The starting design is a 72-residue minibinder that rests a small beta sheet against a ferritin-like domain-containing protein from Ferrovibrio. All structures and binding effects described here come from computation, and none has been measured.

Target sequence: MANESLHDLLVADLQYLYFADRQLKKAFPKFARAATSDSLKRLCEEGVEYTAERLERLETVFDALDVNPRAKTSHGMKGLIEEARQVAEKDLASGVKDAALLAAIQRISHYGIASYGTAAAYADAVGEKKAARILAKSLREKKEADEEMTEMAETEINPAALEGEDEEYE

Starting binder: SEEEEFLRKLQPVVDEGARIAAEHGLKFKYHKDWGSFAILPNGDEILLLDDEPSDEYLKMVLIALRAFIAEQ

This is the structural model for those sequences.
Amino acid sequence: MANESLHDLLVADLQYLYFADRQLKKAFPKFARAATSDSLKRLCEEGVEYTAERLERLETVFDALDVNPRAKTSHGMKGLIEEARQVAEKDLASGVKDAALLAAIQRISHYGIASYGTAAAYADAVGEKKAARILAKSLREKKEADEEMTEMAETEINPAALEGEDEEYE
Amino acid sequence: SEEEEFLRKLQPVVDEGARIAAEHGLKFKYHKDWGSFAILPNGDEILLLDDEPSDEYLKMVLIALRAFIAEQ
Repeated sequence: MANESLHDLLVADLQYLYFADRQLKKAFPKFARAATSDSLKRLCEEGVEYTAERLERLETVFDALDVNPRAKTSHGMKGLIEEARQVAEKDLASGVKDAALLAAIQRISHYGIASYGTAAAYADAVGEKKAARILAKSLREKKEADEEMTEMAETEINPAALEGEDEEYE
Repeated sequence: SEEEEFLRKLQPVVDEGARIAAEHGLKFKYHKDWGSFAILPNGDEILLLDDEPSDEYLKMVLIALRAFIAEQ
């Protein structure tokens, strides 16, 4: 079976990431439409572009490894994206929906942080320095986005959800 | 509905995809939310086409399957 070496693990992880980011690129426009907060809409819209850039980097990494790209289903990421899609489709009060959607997107982002971090470390360990550098860039971008999402949740989205509940129902 | 009409048009394509895949020891499946996949003997699911439902999708999915098989 595949995964007999660290290099095989690296390739497998890149294939999972390729699947994940292709699906995420499709999902972000739907998340943007479901969001009410302008900040959250903008985050989702920017997510499309950042994901497109990550996909280009993945293709560059596959080329550097002389491996054809494949998008292999990651069952973990599929589940996280499905949960976010379900939130986007729910008939919830807009503030609560934004909070639930941001949380779902942040869980997807943490999967990416773990996965890009692992892939970068594998690439470095097997001596693929160009691949490691490229993957590390995607990792840094996802970490920065994660910090932004935490700030947005705490300072805008969650407080607005609480206020909307009181005003809409009372 | 447009979805029902698409799925009706898609069925012969899925049937042919399954036949082609089986000739090469693979399985083929379509999921409305995720796209079309080749399934390897070890159970790995490989995404072939994830475009939105359309007449173009109907034309492209078997092309994608055959391209994937040629890479094997």

The target offers a helical surface and an adjoining loop, both rich in positive charge. The binder's third strand runs along that loop, its Glu45 and Leu47 forming backbone hydrogen bonds with target Thr73 and Ala71. On the helices, binder Trp34 nestles among the side chains, while binder Phe37 and Leu47 cover target Phe19. Binder Asp44 and Asp50 form salt bridges with target Lys72 and Arg22. Each mutant is built from, and compared with, the best design so far, called the incumbent.

Problem: What happens with Asn42Leu and Gln72Asp together? Binder Asn42 sits in a loop with no lasting target contact, and Gln72, the binder's last residue, hydrogen-bonds to target Arg70.

Solution: The pair is predicted to be severely damaging. The mutant cannot be placed reliably on the target, so there are no new contacts to interpret, and either mutation could be responsible.

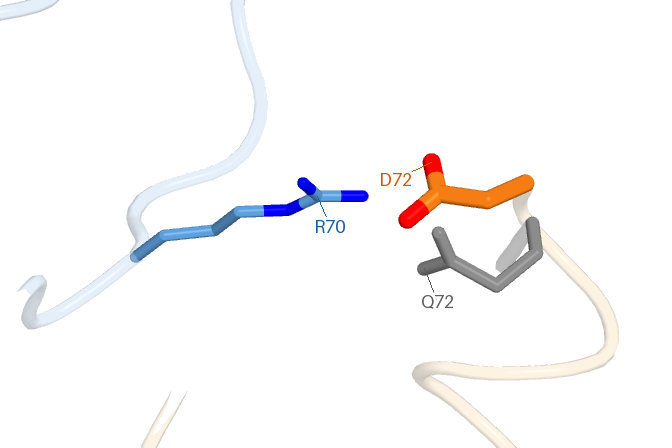
Gln72Asp near target Arg70, with the mutant overlaid on the earlier pose; in the close-ups, old side chains are gray, new ones orange and target residues blue. Only one of the repeated predictions is pictured each time, with dashes for its possible hydrogen bonds; only those that persist from model to model count as bonds in the text.

Problem: How do Phe68Arg and Glu71Arg, in the binder's second helix, affect binding? Phe68 lies against target Arg70, and Glu71 just grazes target Asn68.

Solution: This mutant is expected to be a much weaker binder. Its Arg71 still only grazes Asn68, its Arg68 brings positive charge close to target Arg70, and binder Gln72 loses its hydrogen bond. Trading an aromatic contact for repulsion plausibly contributes, though the mutations are not separated.

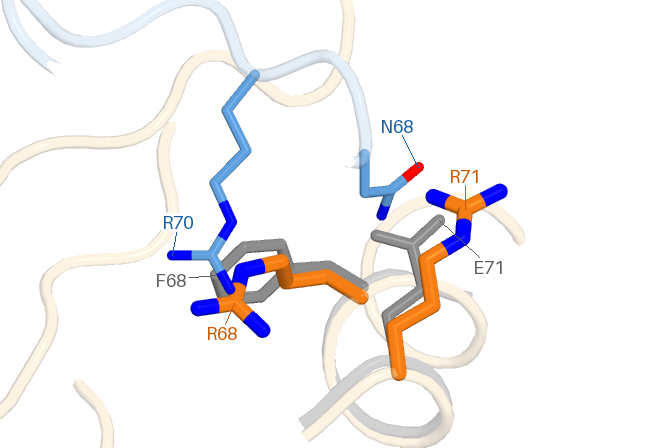
Phe68Arg and Glu71Arg beside target Asn68 and Arg70.

Problem: What about Trp34Asp with Asp50Tyr? Trp34, on the binder's second strand, contacts target Gln23, Lys78, Ile81 and Arg85, and has a backbone hydrogen bond to Gln23. Asp50, on the third strand, pairs with target Arg22 and meets Lys26 through close contact and a backbone hydrogen bond.

Solution: The combination is computed to be highly unfavorable. Asp34 hydrogen-bonds to Gln23 and forms a salt bridge with Lys78, while Tyr50 merely leans on Lys26. Binder Leu47 leaves Phe19, and Gln72 lets go of Arg70. Gains elsewhere, including a salt bridge from binder Glu71 to Arg70, apparently cannot replace the broad indole surface and the Arg22 pairing.

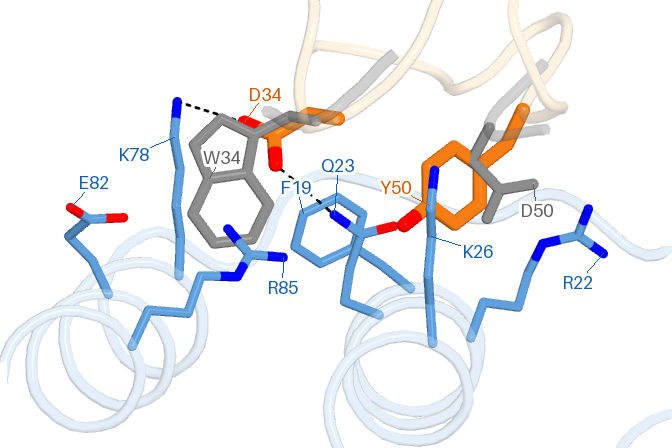
Trp34Asp and Asp50Tyr with target Phe19, Arg22, Gln23, Lys26, Lys78 and Arg85.

Problem: What does Glu52Asp do? This binder loop residue makes only glancing contact with target Lys26.

Solution: The mutation is predicted to be harmless but brings no gain, so the incumbent stays. Asp52 keeps the charge and the same faint contact, which probably explains why little changes.

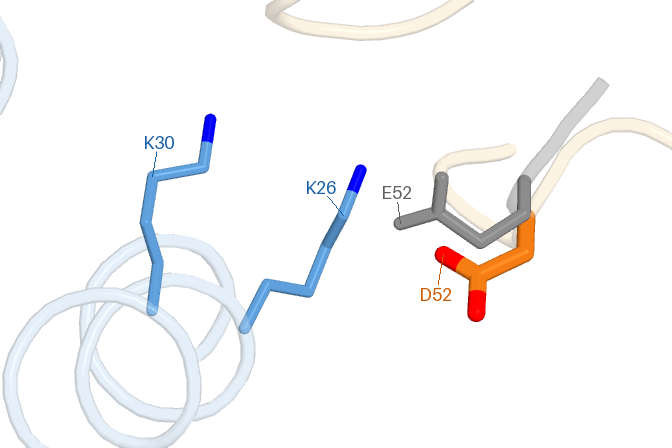
Glu52Asp near target Lys26 and Lys30.

Problem: How does the binder fare with Phe68Leu and Glu71Trp? These again replace the ring against target Arg70 and the acid that skims target Asn68.

Solution: Predicted binding falls sharply. Trp71 does settle against Asn68, but Leu68 scarcely reaches Arg70, and the hydrogen bond from binder Gln72 disappears. Both mutants at these positions weaken the hold on Arg70 without replacing it, a possible common cause.

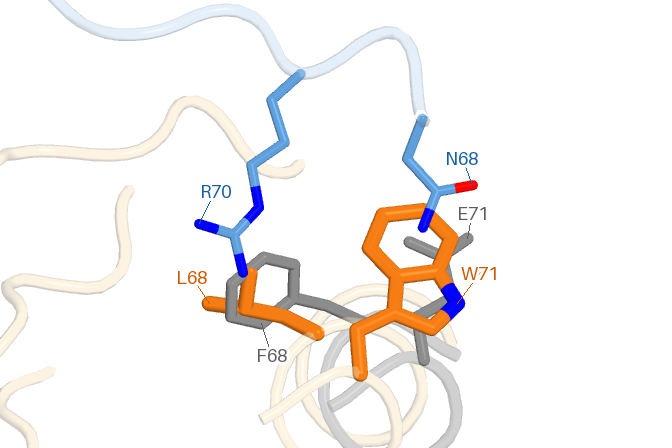
Phe68Leu and Glu71Trp with target Asn68 and Arg70.

Problem: What follows from His31Met and Leu40Glu? His31, on the binder's first strand, has no persistent target contact, and Leu40, on the second, only brushes target Arg70.

Solution: The pair is predicted to be advantageous, and this mutant becomes the incumbent, with both mutations carried forward. Met31 lightly touches target Lys78, and Glu40 forms a salt bridge with Arg70. Binder Phe68 and Gln72 lose their Arg70 contacts, so those seem dispensable when an acid takes over. The salt bridge is an appealing explanation, but a contribution from Met31 cannot be excluded.

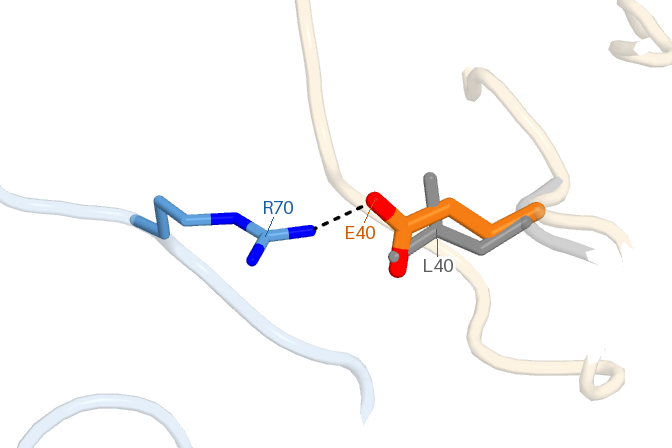
Leu40Glu next to target Arg70.

Problem: What does Asp50Tyr do by itself? In the incumbent, binder Asp50 still has its salt bridge to target Arg22 and its contacts with Lys26.

Solution: It is predicted to be very harmful, and no dependable bound arrangement emerges. A likely reason is that a bulky, neutral ring cannot supply the negative charge that suits this basic patch.

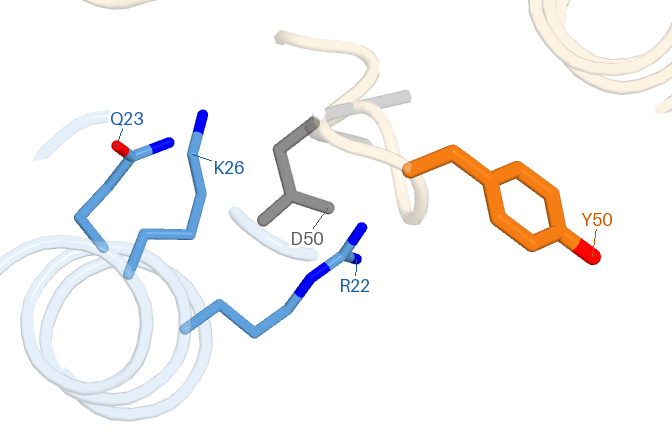
Asp50Tyr near target Arg22, Gln23 and Lys26, with the mutant overlaid on the earlier pose.

Problem: How does the isomer swap Leu47Ile turn out? Binder Leu47 now nestles against target Phe19, Arg22 and Ala71, and its backbone pairs with that of Ala71.

Solution: The swap is computed to be strongly unfavorable, leaving the binder's placement uncertain. Isoleucine is just as hydrophobic but branches nearer the backbone, so the site may demand leucine's particular shape.

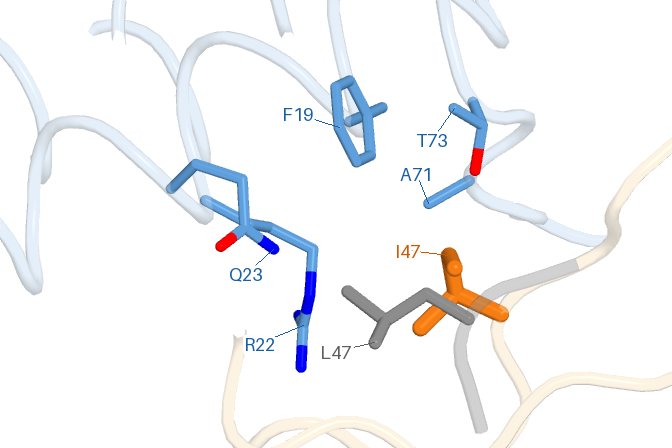
Leu47Ile among target Phe19, Arg22, Gln23, Ala71 and Thr73.

Problem: What is the effect of Asp50His, which puts a smaller ring in place of the binder acid facing target Arg22 and Lys26?

Solution: The mutant is expected to be a weaker binder. His50 stays against Lys26 but loses the backbone hydrogen bond and the Arg22 salt bridge. As with tyrosine, the missing negative charge is the probable cause.

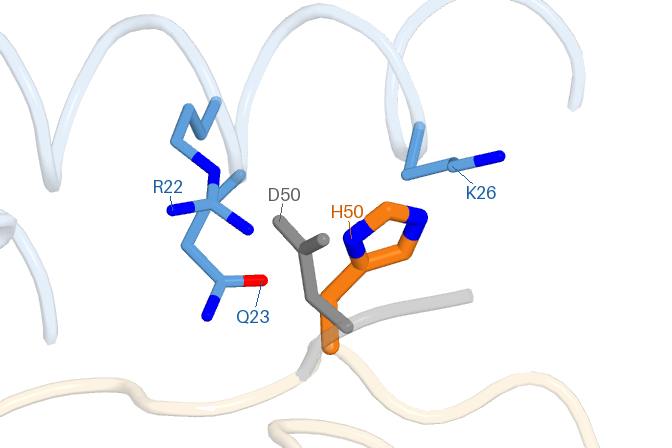
Asp50His with target Arg22, Gln23 and Lys26.

Problem: Where do Asp33Glu and Phe37Leu lead? Asp33, in a binder loop, has a backbone hydrogen bond to target Arg85, and Phe37, on the second strand, rests on target Phe19.

Solution: Together they are predicted to be damaging. Glu33 keeps the hydrogen bond and adds a salt bridge to target Lys30, but Leu37 leaves Phe19 and only skims target Thr73. The lost contact between aromatic rings may outweigh the new charge pair, though neither mutation is tested alone.

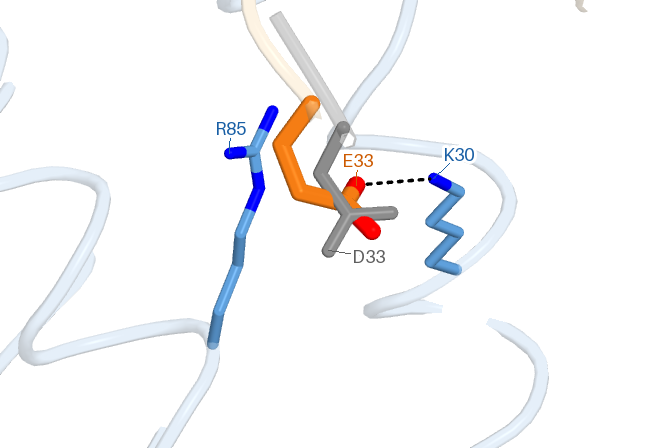
Asp33Glu with target Lys30 and Arg85.

Problem: What comes of Asp50Glu, which adds a methylene to the binder side chain that pairs with target Arg22 and lies against Lys26?

Solution: This mutation is predicted to be helpful and joins Met31 and Glu40 in the new incumbent. Glu50 keeps the salt bridge and now lies along both Arg22 and Lys26, although the backbone hydrogen bond goes. Binder Glu52 also gains a salt bridge to Lys26. Unlike the rings, glutamate preserves the charge, and its extra reach seems to improve the fit.

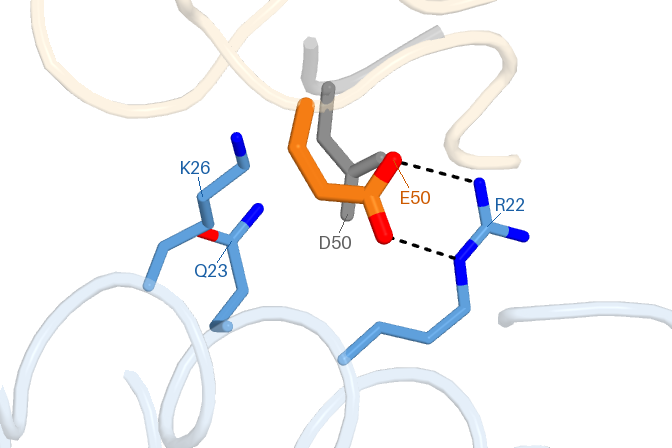
Asp50Glu beside target Arg22, Gln23 and Lys26.

Problem: How does Glu71His compare? Binder Glu71 remains at the fringe, hardly meeting target Asn68.

Solution: Histidine is predicted to be tolerated, with no real change, and is not kept. Its contact with Asn68 is equally faint, suggesting that this position contributes little to the interface.

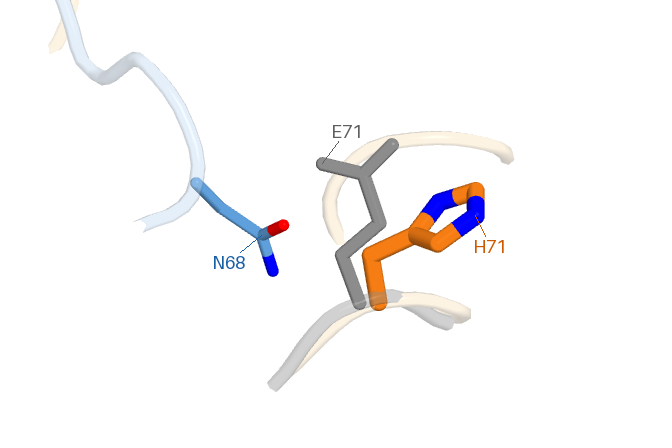
Glu71His near target Asn68.

Problem: What do Trp34Tyr and Asp44Glu do together? Binder Trp34 now spans target Phe19, Gln23, Lys78, Ile81, Glu82 and Arg85. Asp44, on the binder's third strand, sits against target Lys72 and forms a salt bridge with it.

Solution: The computed effect is very unfavorable. Tyr34 retains Phe19, Gln23 and Lys78 and hydrogen-bonds to Glu82, but no longer reaches Ile81 or Arg85. Glu44 abandons Lys72 for a hydrogen bond to target Tyr16. Other contacts shuffle too, and binder Glu40 loses its salt bridge. The smaller ring and the longer acid could each be unsettling the interface.

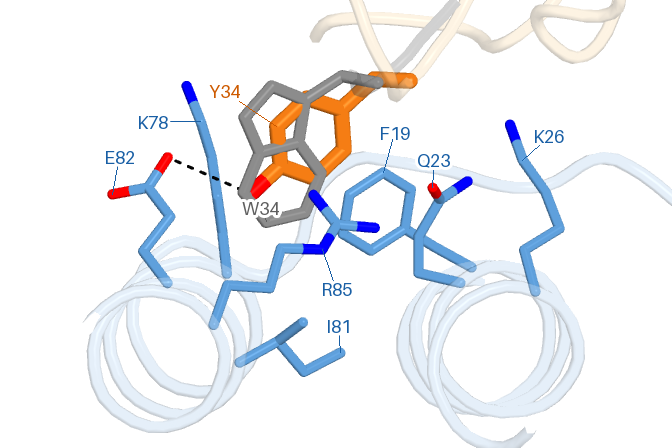
Trp34Tyr among target Phe19, Gln23, Lys26, Lys78, Ile81, Glu82 and Arg85.

Problem: What happens when Glu40Trp replaces the binder acid paired with target Arg70?

Solution: The change is predicted to be harmful. Trp40 makes only marginal contact with Arg70, and binder Ile46 loses its own contact there, though binder Gln72 regains its hydrogen bond. Since neither leucine nor tryptophan engages Arg70 well, charge appears to matter more here than hydrophobic bulk.

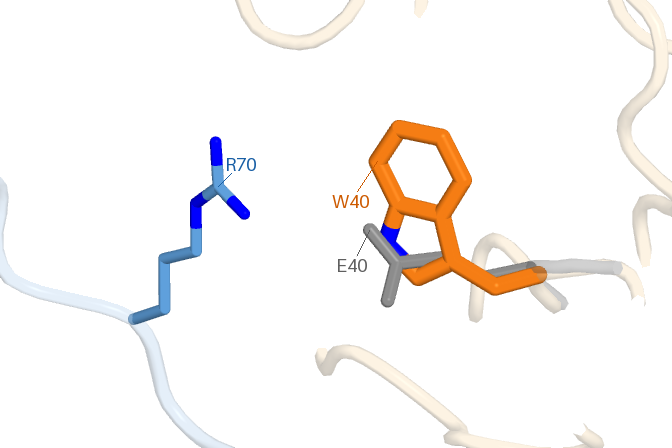
Glu40Trp beside target Arg70.

Problem: How does Leu47Phe fare in the spot where binder Leu47 meets target Phe19, Arg22 and Ala71?

Solution: A far weaker binder is expected, with no trustworthy model of the complex. The larger ring may crowd the site or disturb the backbone pairing. Along with the isoleucine result, this suggests a closely fitted space.

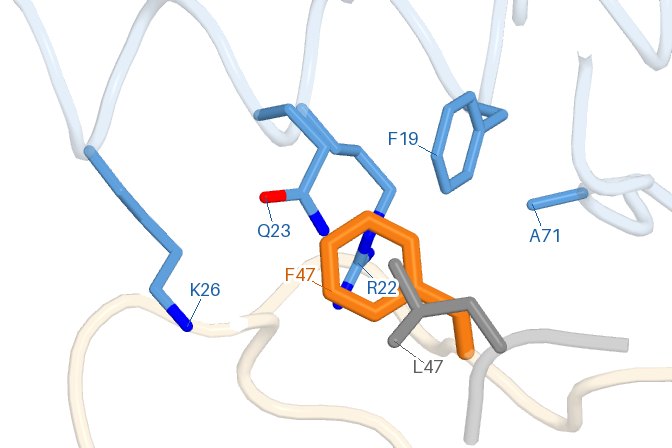
Leu47Phe with target Phe19, Arg22, Gln23, Lys26 and Ala71.

The best design overall carries His31Met, Leu40Glu and Asp50Glu. It is predicted to bind far better than the starting design, and its interface is modelled with confidence.

Final binder: SEEEEFLRKLQPVVDEGARIAAEHGLKFKYMKDWGSFAIEPNGDEILLLEDEPSDEYLKMVLIALRAFIAEQ

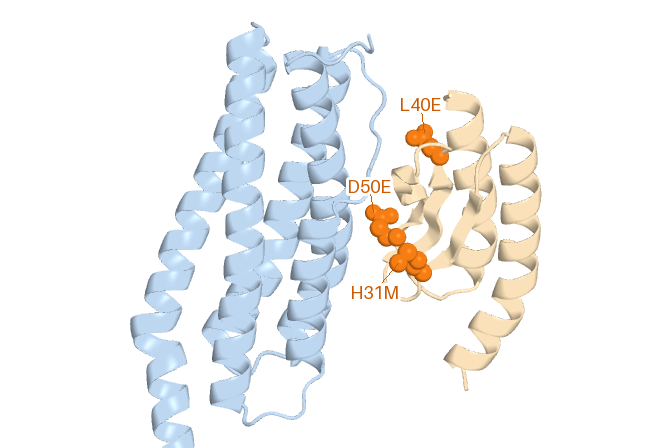
The final complex, with the target pale blue, the binder pale orange and the side chains that differ from the start as orange spheres.

For this target, the predictions favor a binder strand that pairs with the loop at target Ala71 and Thr73, with leucine at binder position 47 against target Phe19. They also favor keeping binder Trp34 across the helices and Phe37 on Phe19, although these were only changed alongside other residues.

Around that core, the predictions favor acids facing the target's basic side chains: binder Glu40 for Arg70, Asp44 for Lys72, Glu50 for Arg22 and Glu52 for Lys26. The clearest evidence is at positions 40 and 50. They argue against neutral rings at those two positions, against isoleucine or phenylalanine at 47 and, more tentatively, against shrinking Trp34 or placing positive charge beside target Arg70.